User: Here is a 64-residue minibinder against a DUF982 domain-containing protein from an unclassified Rhizobium. How does it sit?

Target: MMMKHMWQSGVLLGGAGLDGQTVSIADTRSAAEFLLSGWGRERKDAYLRAVRACAQALKGQIPHSAAAATFVSAVVEARYEINLFDTFWENFDAEISRAAEELISADFPFWAYGDAAAESARS

Starting design: TLEDILDKLSDSAAIILLKLLINGDEDAIEAFLTDYDDASGSSDDDDEVVKKLEKALEKILEKM

Here is the predicted structure of the unmutated complex.
């Protein structure tokens, strides 16, 4: 599975046109899909700039953070309700959980095996 | 370059190009960019080149 390029700040969208649901956009591909398939508002100038910027970022011509900025401008112009969130903790949590699993396996092998196999522990 | 193409494309054509990019059809994207480079290199009439490329994009999208 190809690794996504996560934006440093993701966008939670809500409001009119989303029927009380929220949509989370945290990479350029997800933003492009929303612009193309999920967009329920008028396609104004900032929408069109976001379309172009997402295309450029997906081909590596501009940074993905620049595409993120244009996407935020588009959703603000369209009057979506937005909240920004820091994706660092999602990536950090994933790395910490993987590292913790490696440490637990190395540091506490007997508790992982012994306790799980204790169901047949009798003389 | 892709920036030059995107500046010259109409809004509708830019949307079609984004659809091609997210669908991941590398052969269609390369064919489009090759046609642009060839037309741009052999003609000074940028408006005619852009119109031809916009029509080519629409045909490629219909095949997808």
């Amino acid at each position: 599975m190809m690794m996504k390029h996560m934006w440093q700040s993701g966008v939670l969208l809500g409001g009119a046109g989303l029927d009380g649901q929220t949509v989370s956009i945290a990479d350029t591909r997800s933003a492009a899909e929303f612009l193309l398939s999920g967009w329920g508002r008028e396609r104004k100038d900032a929408y069109l700039r976001a379309v172009r910027a997402c295309a450029q970022a997906l081909k590596g011509q501009i940074p993905h953070s620049a595409a993120a900025a244009t996407f935020v401008s588009a959703v603000v112009e369209a009057r979506y309700e937005i909240n920004l969130f820091d994706t660092f903790w999602e990536n950090f949590d994933a790395e910490i959980s993987r590292a913790a699993e490696e440490l637990i396996s190395a540091d506490f092998p007997f508790w992982a095996y012994g306790d799980a196999a204790a169901e047949s522990a009798r003389s | 370059t892709l920036e030059d193409i995107l500046d010259k494309l109409s809004d509708s054509a830019a949307i079609i190009l984004l659809k091609l990019l997210i669908n991941g059809d590398e052969d269609a994207i390369e064919a489009f960019l090759t046609d642009y480079d060839d037309a741009s290199g052999s003609s000074d009439d940028d408006d005619e080149v852009v119109k031809k490329l916009e029509k080519a994009l629409e045909k490629i999208l219909e095949k997808m």

Expert: All structures and binding effects here are computed rather than measured. The binder's second helix lies across a helical face of the target, with L18 against target A32, L36, V51, C54 and A55, flanked by I15, L21 and I22. Binder D11 forms a salt bridge with target R52, while the first helix reaches target R52, A55, Q56, K59 and Q61.

User: Take L9->A + K19->R + L21->N. Loop residue L9 makes a backbone hydrogen bond to target R52, K19 touches target L36, and L21 meets target A55 and K59. Does this favour binding?

Expert: The prediction disfavours it, and no reliable placement emerges. Polar asparagine may suit the A55 surface poorly, but the mutations cannot be separated.

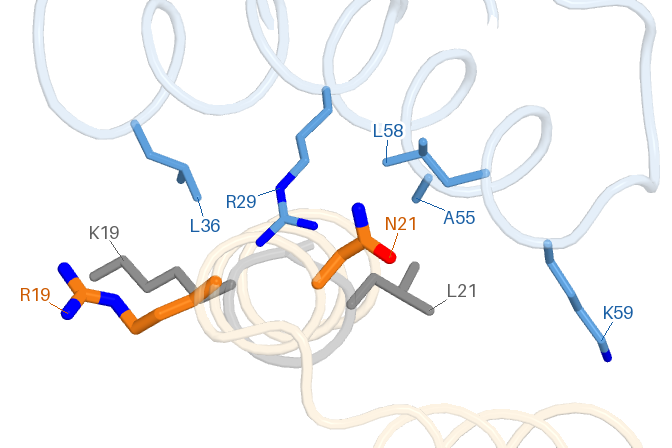
L21->N and K19->R near target L36, A55 and K59, with old side chains gray, new ones orange and target residues blue. Throughout, dashed lines are the polar contacts of just the one model drawn; the text goes by what most predictions agree on, which may be fewer bonds.

User: Characterise K19->P, at the second-helix contact with target L36.

Expert: Predicted binding is impaired, and the pose is uncertain. Proline lacks the amide hydrogen that a helix needs, so it probably distorts this one.

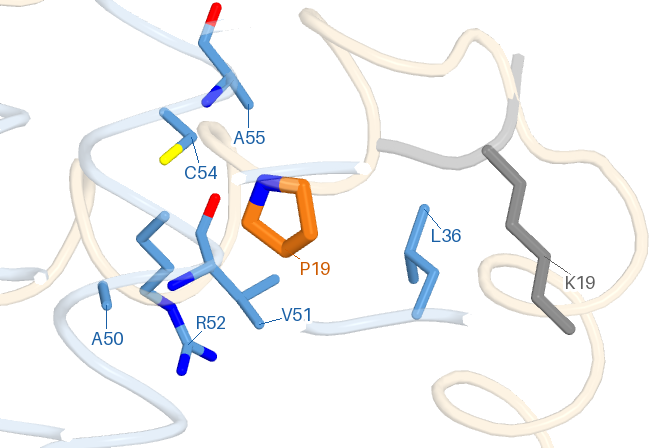
K19->P overlaid on the parent's pose, near target L36 and V51.

User: T34, in the third helix, has no lasting target contact. Is T34->I worth pursuing?

Expert: Not for binding, which is predicted to be about unchanged. Isoleucine makes no lasting contact either. The starting design remains the parent sequence.

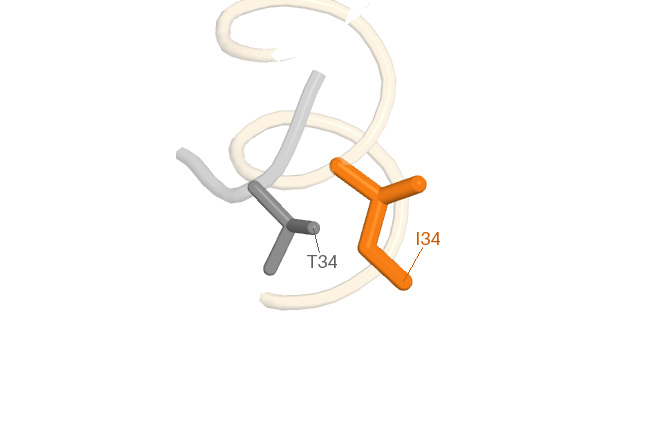
T34->I, with no target residue close enough to draw.

User: Which is predicted to bind more tightly, L6->I + L17->F + A28->T or the parent sequence? L6 lies against target R52, A55 and Q56, with a backbone hydrogen bond to R52; L17 and A28 lack steady contacts.

Expert: The prediction favours the variant, which becomes the parent sequence. I6 keeps the old contacts, F17 reaches target A55 and K59, and T28 makes none. Binder E3 also gains backbone hydrogen bonds to target Q56 and Q61. The aromatic ring plausibly extends the nonpolar contact, though no mutation can be credited individually.

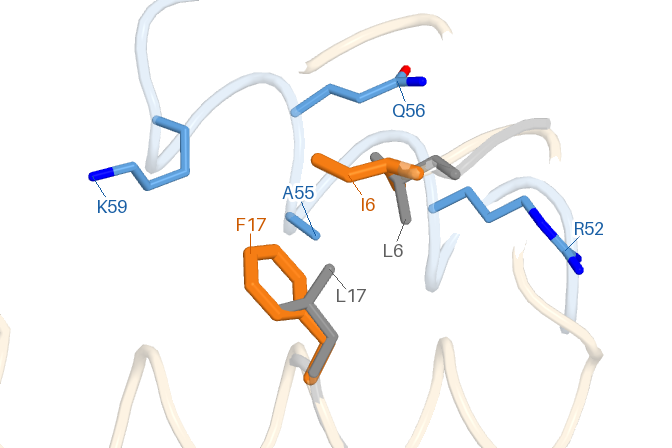
L6->I and L17->F beside target R52, A55, Q56 and K59.

User: Does I6->E + D7->N + E26->I favour binding? I6 covers target R52, A55 and Q56, D7 hydrogen-bonds to Q56, and E26 pairs with target K59.

Expert: It is predicted to disfavour it. E6 forms a salt bridge with K59, but the old contacts at 6 and 7 disappear and I26 only grazes K59. Binder L2 also loses target Q61, and E3 loses Q56. One new charge pair apparently cannot replace the first helix's fit.

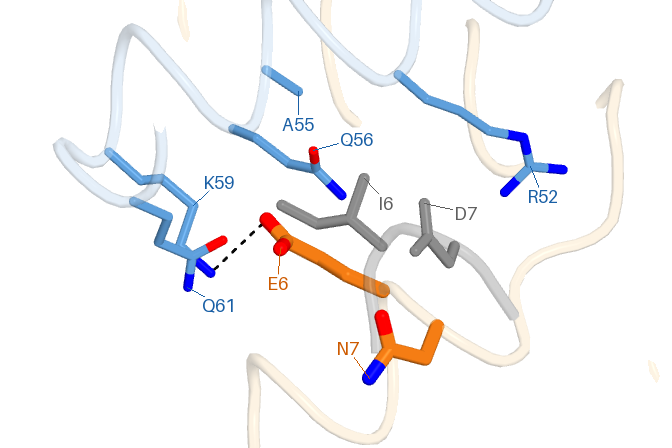
I6->E and D7->N near target R52, Q56 and K59.

User: Characterise D7->A + D11->N + L18->K. D7 bonds to target Q56, D11 touches target L48 and pairs with R52, and L18 occupies the nonpolar patch around target V51.

Expert: Modelled binding is severely impaired, with no dependable pose. Removing two carboxylates from their partners and putting a charge in that patch could each contribute.

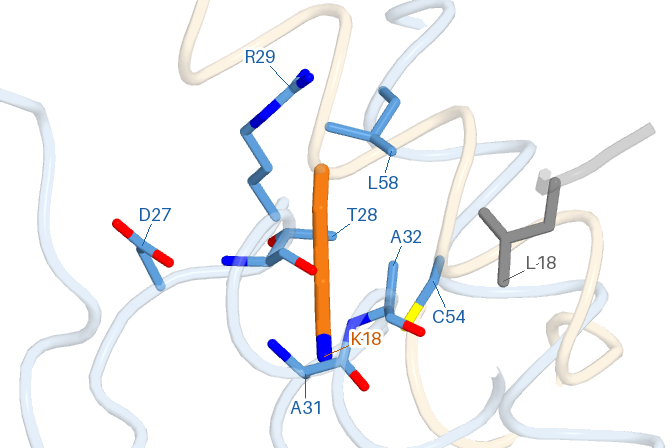
L18->K overlaid on the parent's pose, near target A32, C54 and L58.

User: I22 rests against target R29, A32, E33 and L36, with a backbone hydrogen bond to R29. Is I22->E worth pursuing?

Expert: No, it is predicted to bind far worse and cannot be placed reliably. Although R29 is positive, glutamate probably fits badly beside nonpolar A32 and L36 and acidic E33.

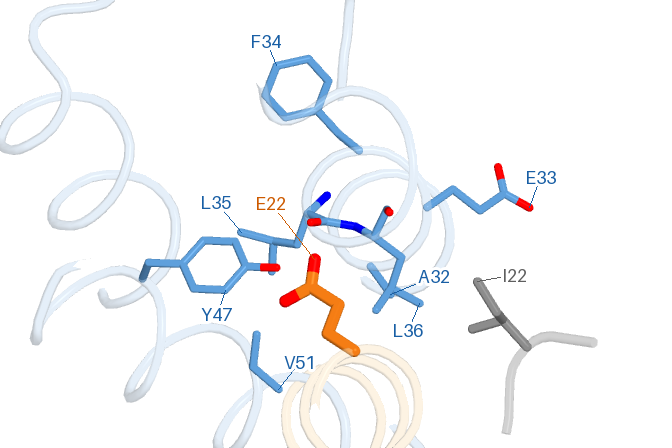
I22->E overlaid on the parent's pose, near target A32, E33 and L36.

User: Compare L2->F + I15->A + I22->E with the parent sequence. L2 touches target K59 and Q61, I15 target V51, and I22 the R29 and L36 site.

Expert: The parent is expected to bind far more tightly; the variant's position is unresolved. I22->E is damaging alone, so this says little about the other two.

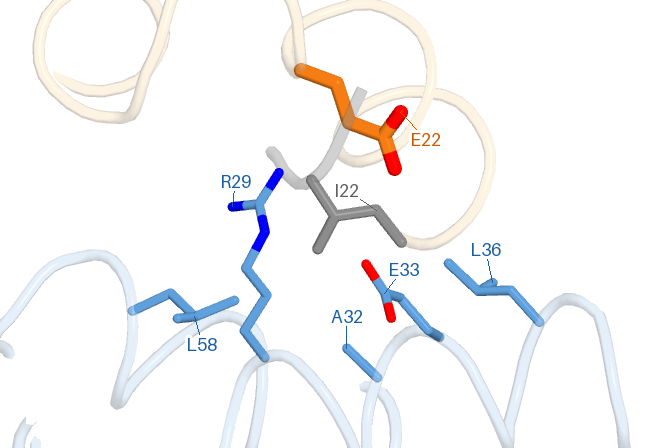
I22->E overlaid on the parent's pose, near target R29, E33 and L36.

User: Does I22->D, at that same site, favour binding?

Expert: The prediction strongly disfavours it, again without a trustworthy pose. Shortening the acid does not help, which suggests the site needs isoleucine's nonpolar surface.

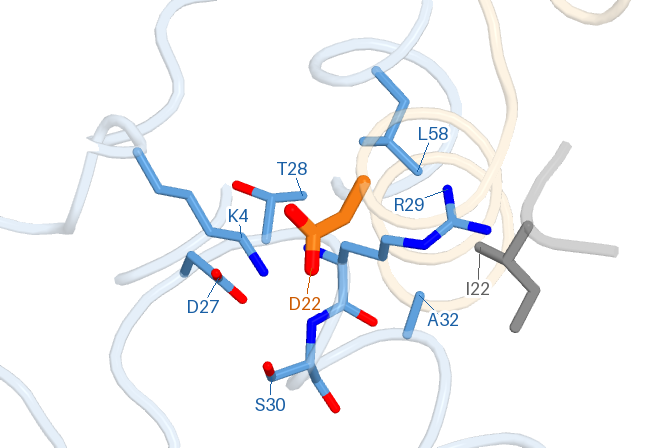
I22->D overlaid on the parent's pose, near target R29 and A32.

User: Characterise E3->N + S10->Y + L18->F. E3 touches target Q56 and Q61 and makes backbone hydrogen bonds with them, S10 brushes target R52, and L18 fills the central patch.

Expert: Predicted binding is greatly impaired, and no clear arrangement emerges. Phenylalanine is nonpolar but may be too bulky here, though the other mutations could be responsible.

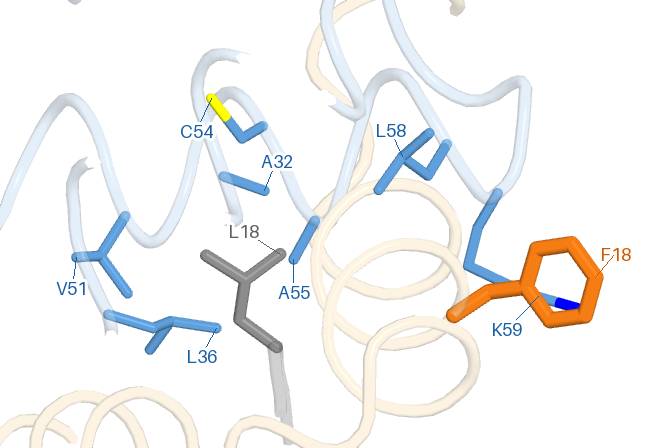
L18->F overlaid on the parent's pose, among target A32, L36, V51 and C54.

User: Is L9->D + L18->I + L21->F worth pursuing? L9 bonds through the backbone to target R52, L18 sits by target V51, and L21 meets target A55, L58 and K59.

Expert: No, it is expected to bind far worse, and its placement is doubtful. Positions 18 and 21 stay hydrophobic, so their shape may matter, or the new loop charge may be the problem.

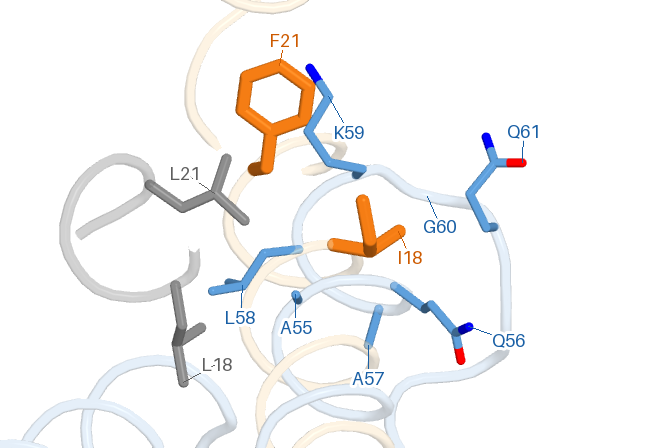
L18->I and L21->F overlaid on the parent's pose, near target A55, L58 and K59.

User: Which is expected to bind more tightly, S10->T + L18->F + K19->R or the parent sequence? S10 skims target R52, L18 holds the central patch, and K19 touches target L36.

Expert: The parent, by a wide predicted margin, with the variant's pose unsettled. The other mutations are fairly conservative, so suspicion again falls on F18, without proof.

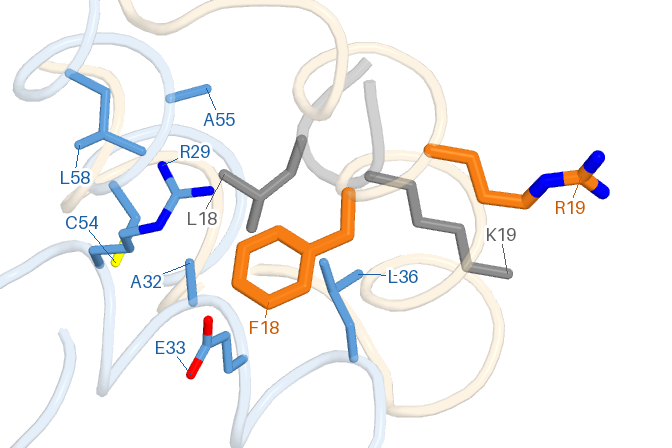
L18->F and K19->R overlaid on the parent's pose, near target A32, L36 and C54.

User: Does I22->Y favour binding, where isoleucine meets target R29, A32, E33 and L36?

Expert: It is strongly disfavoured in the prediction, which finds no convincing pose. Tyrosine is uncharged, so the site probably restricts size as well as polarity.

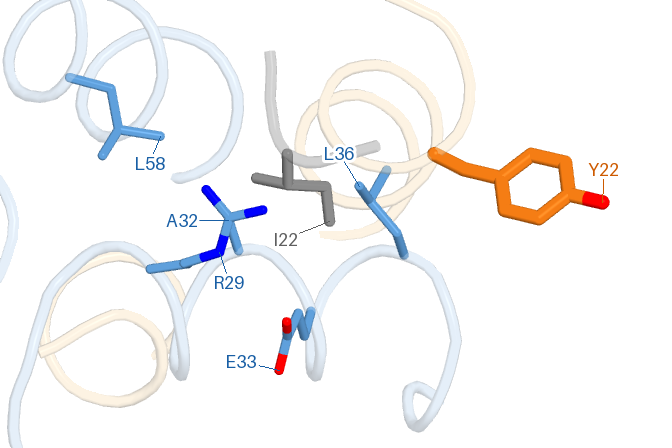
I22->Y overlaid on the parent's pose, near target R29, A32 and L36.

User: Characterise E3->D + D7->K + K19->V. E3 engages target Q56 and Q61, D7 bonds to Q56, and K19 touches target L36.

Expert: Computed binding is badly impaired, with no secure placement. The first two could disturb the contacts around Q56, while valine is a poor helix former; their shares are unknown.

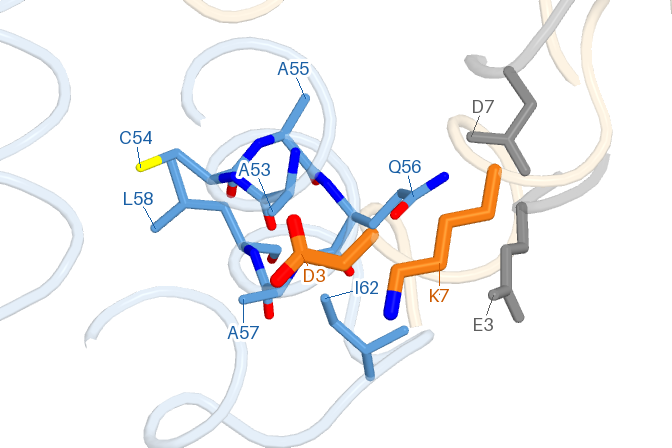
E3->D and D7->K overlaid on the parent's pose, near target Q56 and I62.

User: Is D11->P + I22->R + T34->E worth pursuing? D11 pairs with target R52, I22 lies between target R29 and L36, and T34 has no steady partner.

Expert: No, it is predicted to bind far worse, in no well-defined position. Proline cannot form the salt bridge, and arginine puts a long, positive side chain near R29; either might suffice.

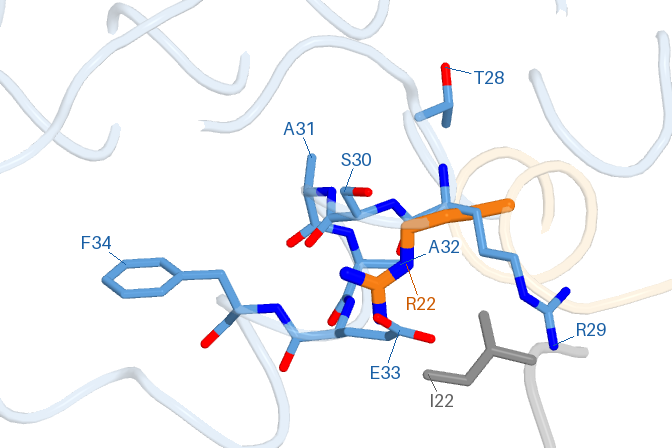
I22->R overlaid on the parent's pose, near target R29, A32 and E33.

User: Compare L21->D with the parent sequence. L21 leans on target A55, L58 and K59.

Expert: The parent is predicted to bind much more tightly, and the variant has no reliable pose. Despite K59's charge, this spot probably needs a nonpolar partner for A55, L58 and the lysine's hydrocarbon stem.

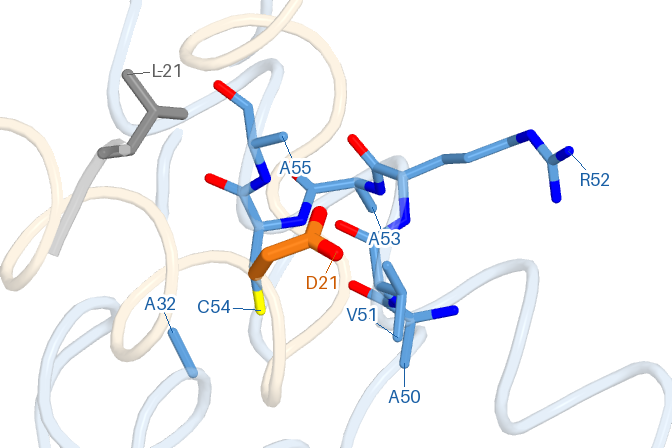
L21->D overlaid on the parent's pose, near target C54 and A55.

User: Does L18->N favour binding? L18 contacts target A32, L36, V51, C54 and A55.

Expert: The prediction strongly disfavours it and leaves the pose uncertain. Asparagine is near leucine in size but polar, and likely finds few hydrogen-bond partners there. This single mutation shows that position 18 matters by itself.

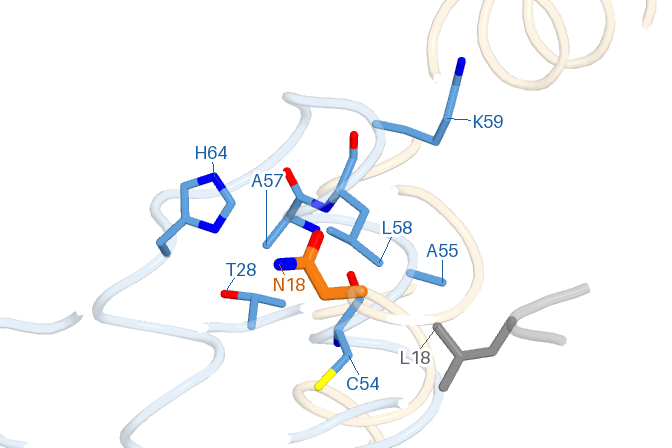
L18->N overlaid on the parent's pose, near target C54, A55 and L58.

User: Characterise S42->E. S42, in the third helix, has no lasting target contact.

Expert: Predicted binding is greatly improved, and this becomes the parent sequence. E42 has no lasting contact either, so its contacts do not explain the gain. Glutamate favours helices more than serine does and might steady the binder, but that is conjecture.

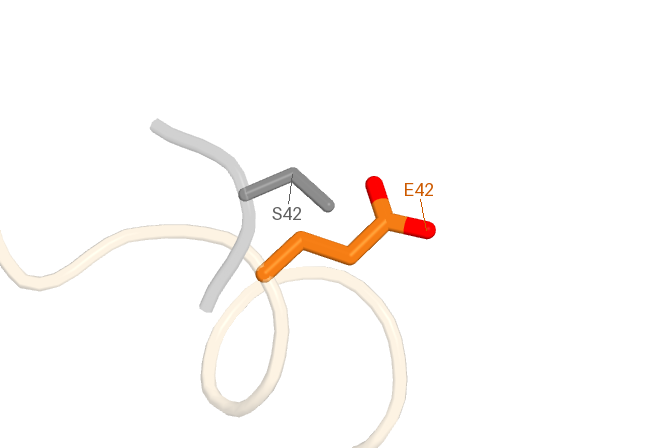
S42->E, with no target residue close enough to draw.

User: Which design is best overall?

Expert: The one carrying L6->I + L17->F + A28->T + S42->E. It is predicted to bind far better than the start, with a confidently modelled interface.

Final design: TLEDIIDKLSDSAAIIFLKLLINGDEDTIEAFLTDYDDASGESDDDDEVVKKLEKALEKILEKM

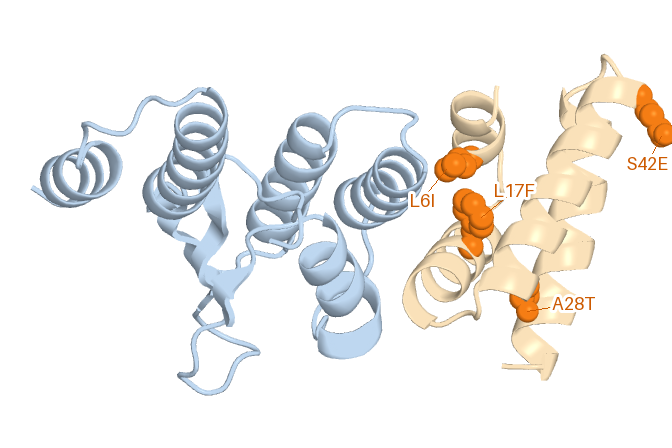
The final complex, with the target pale blue, the binder pale orange and side chains that differ from the start as orange spheres.

User: What does this target want from a binder?

Expert: The predictions favour a helix presenting medium-sized aliphatic side chains: L18 for the patch around target V51 and C54, L21 for target A55 and L58, and I22 for target A32 and L36. Single mutations support all three.

Around that core, they favour keeping nonpolar I6 and F17 near target A55, acidic D11 at target R52, and E3 and D7 at target Q56, though this evidence comes from combined mutations. E42 is favoured without any steady target contact.

They argue against polar or acidic residues in the core, even beside target R29 or K59, a bulky ring at binder position 22 and possibly 18, and proline at 19.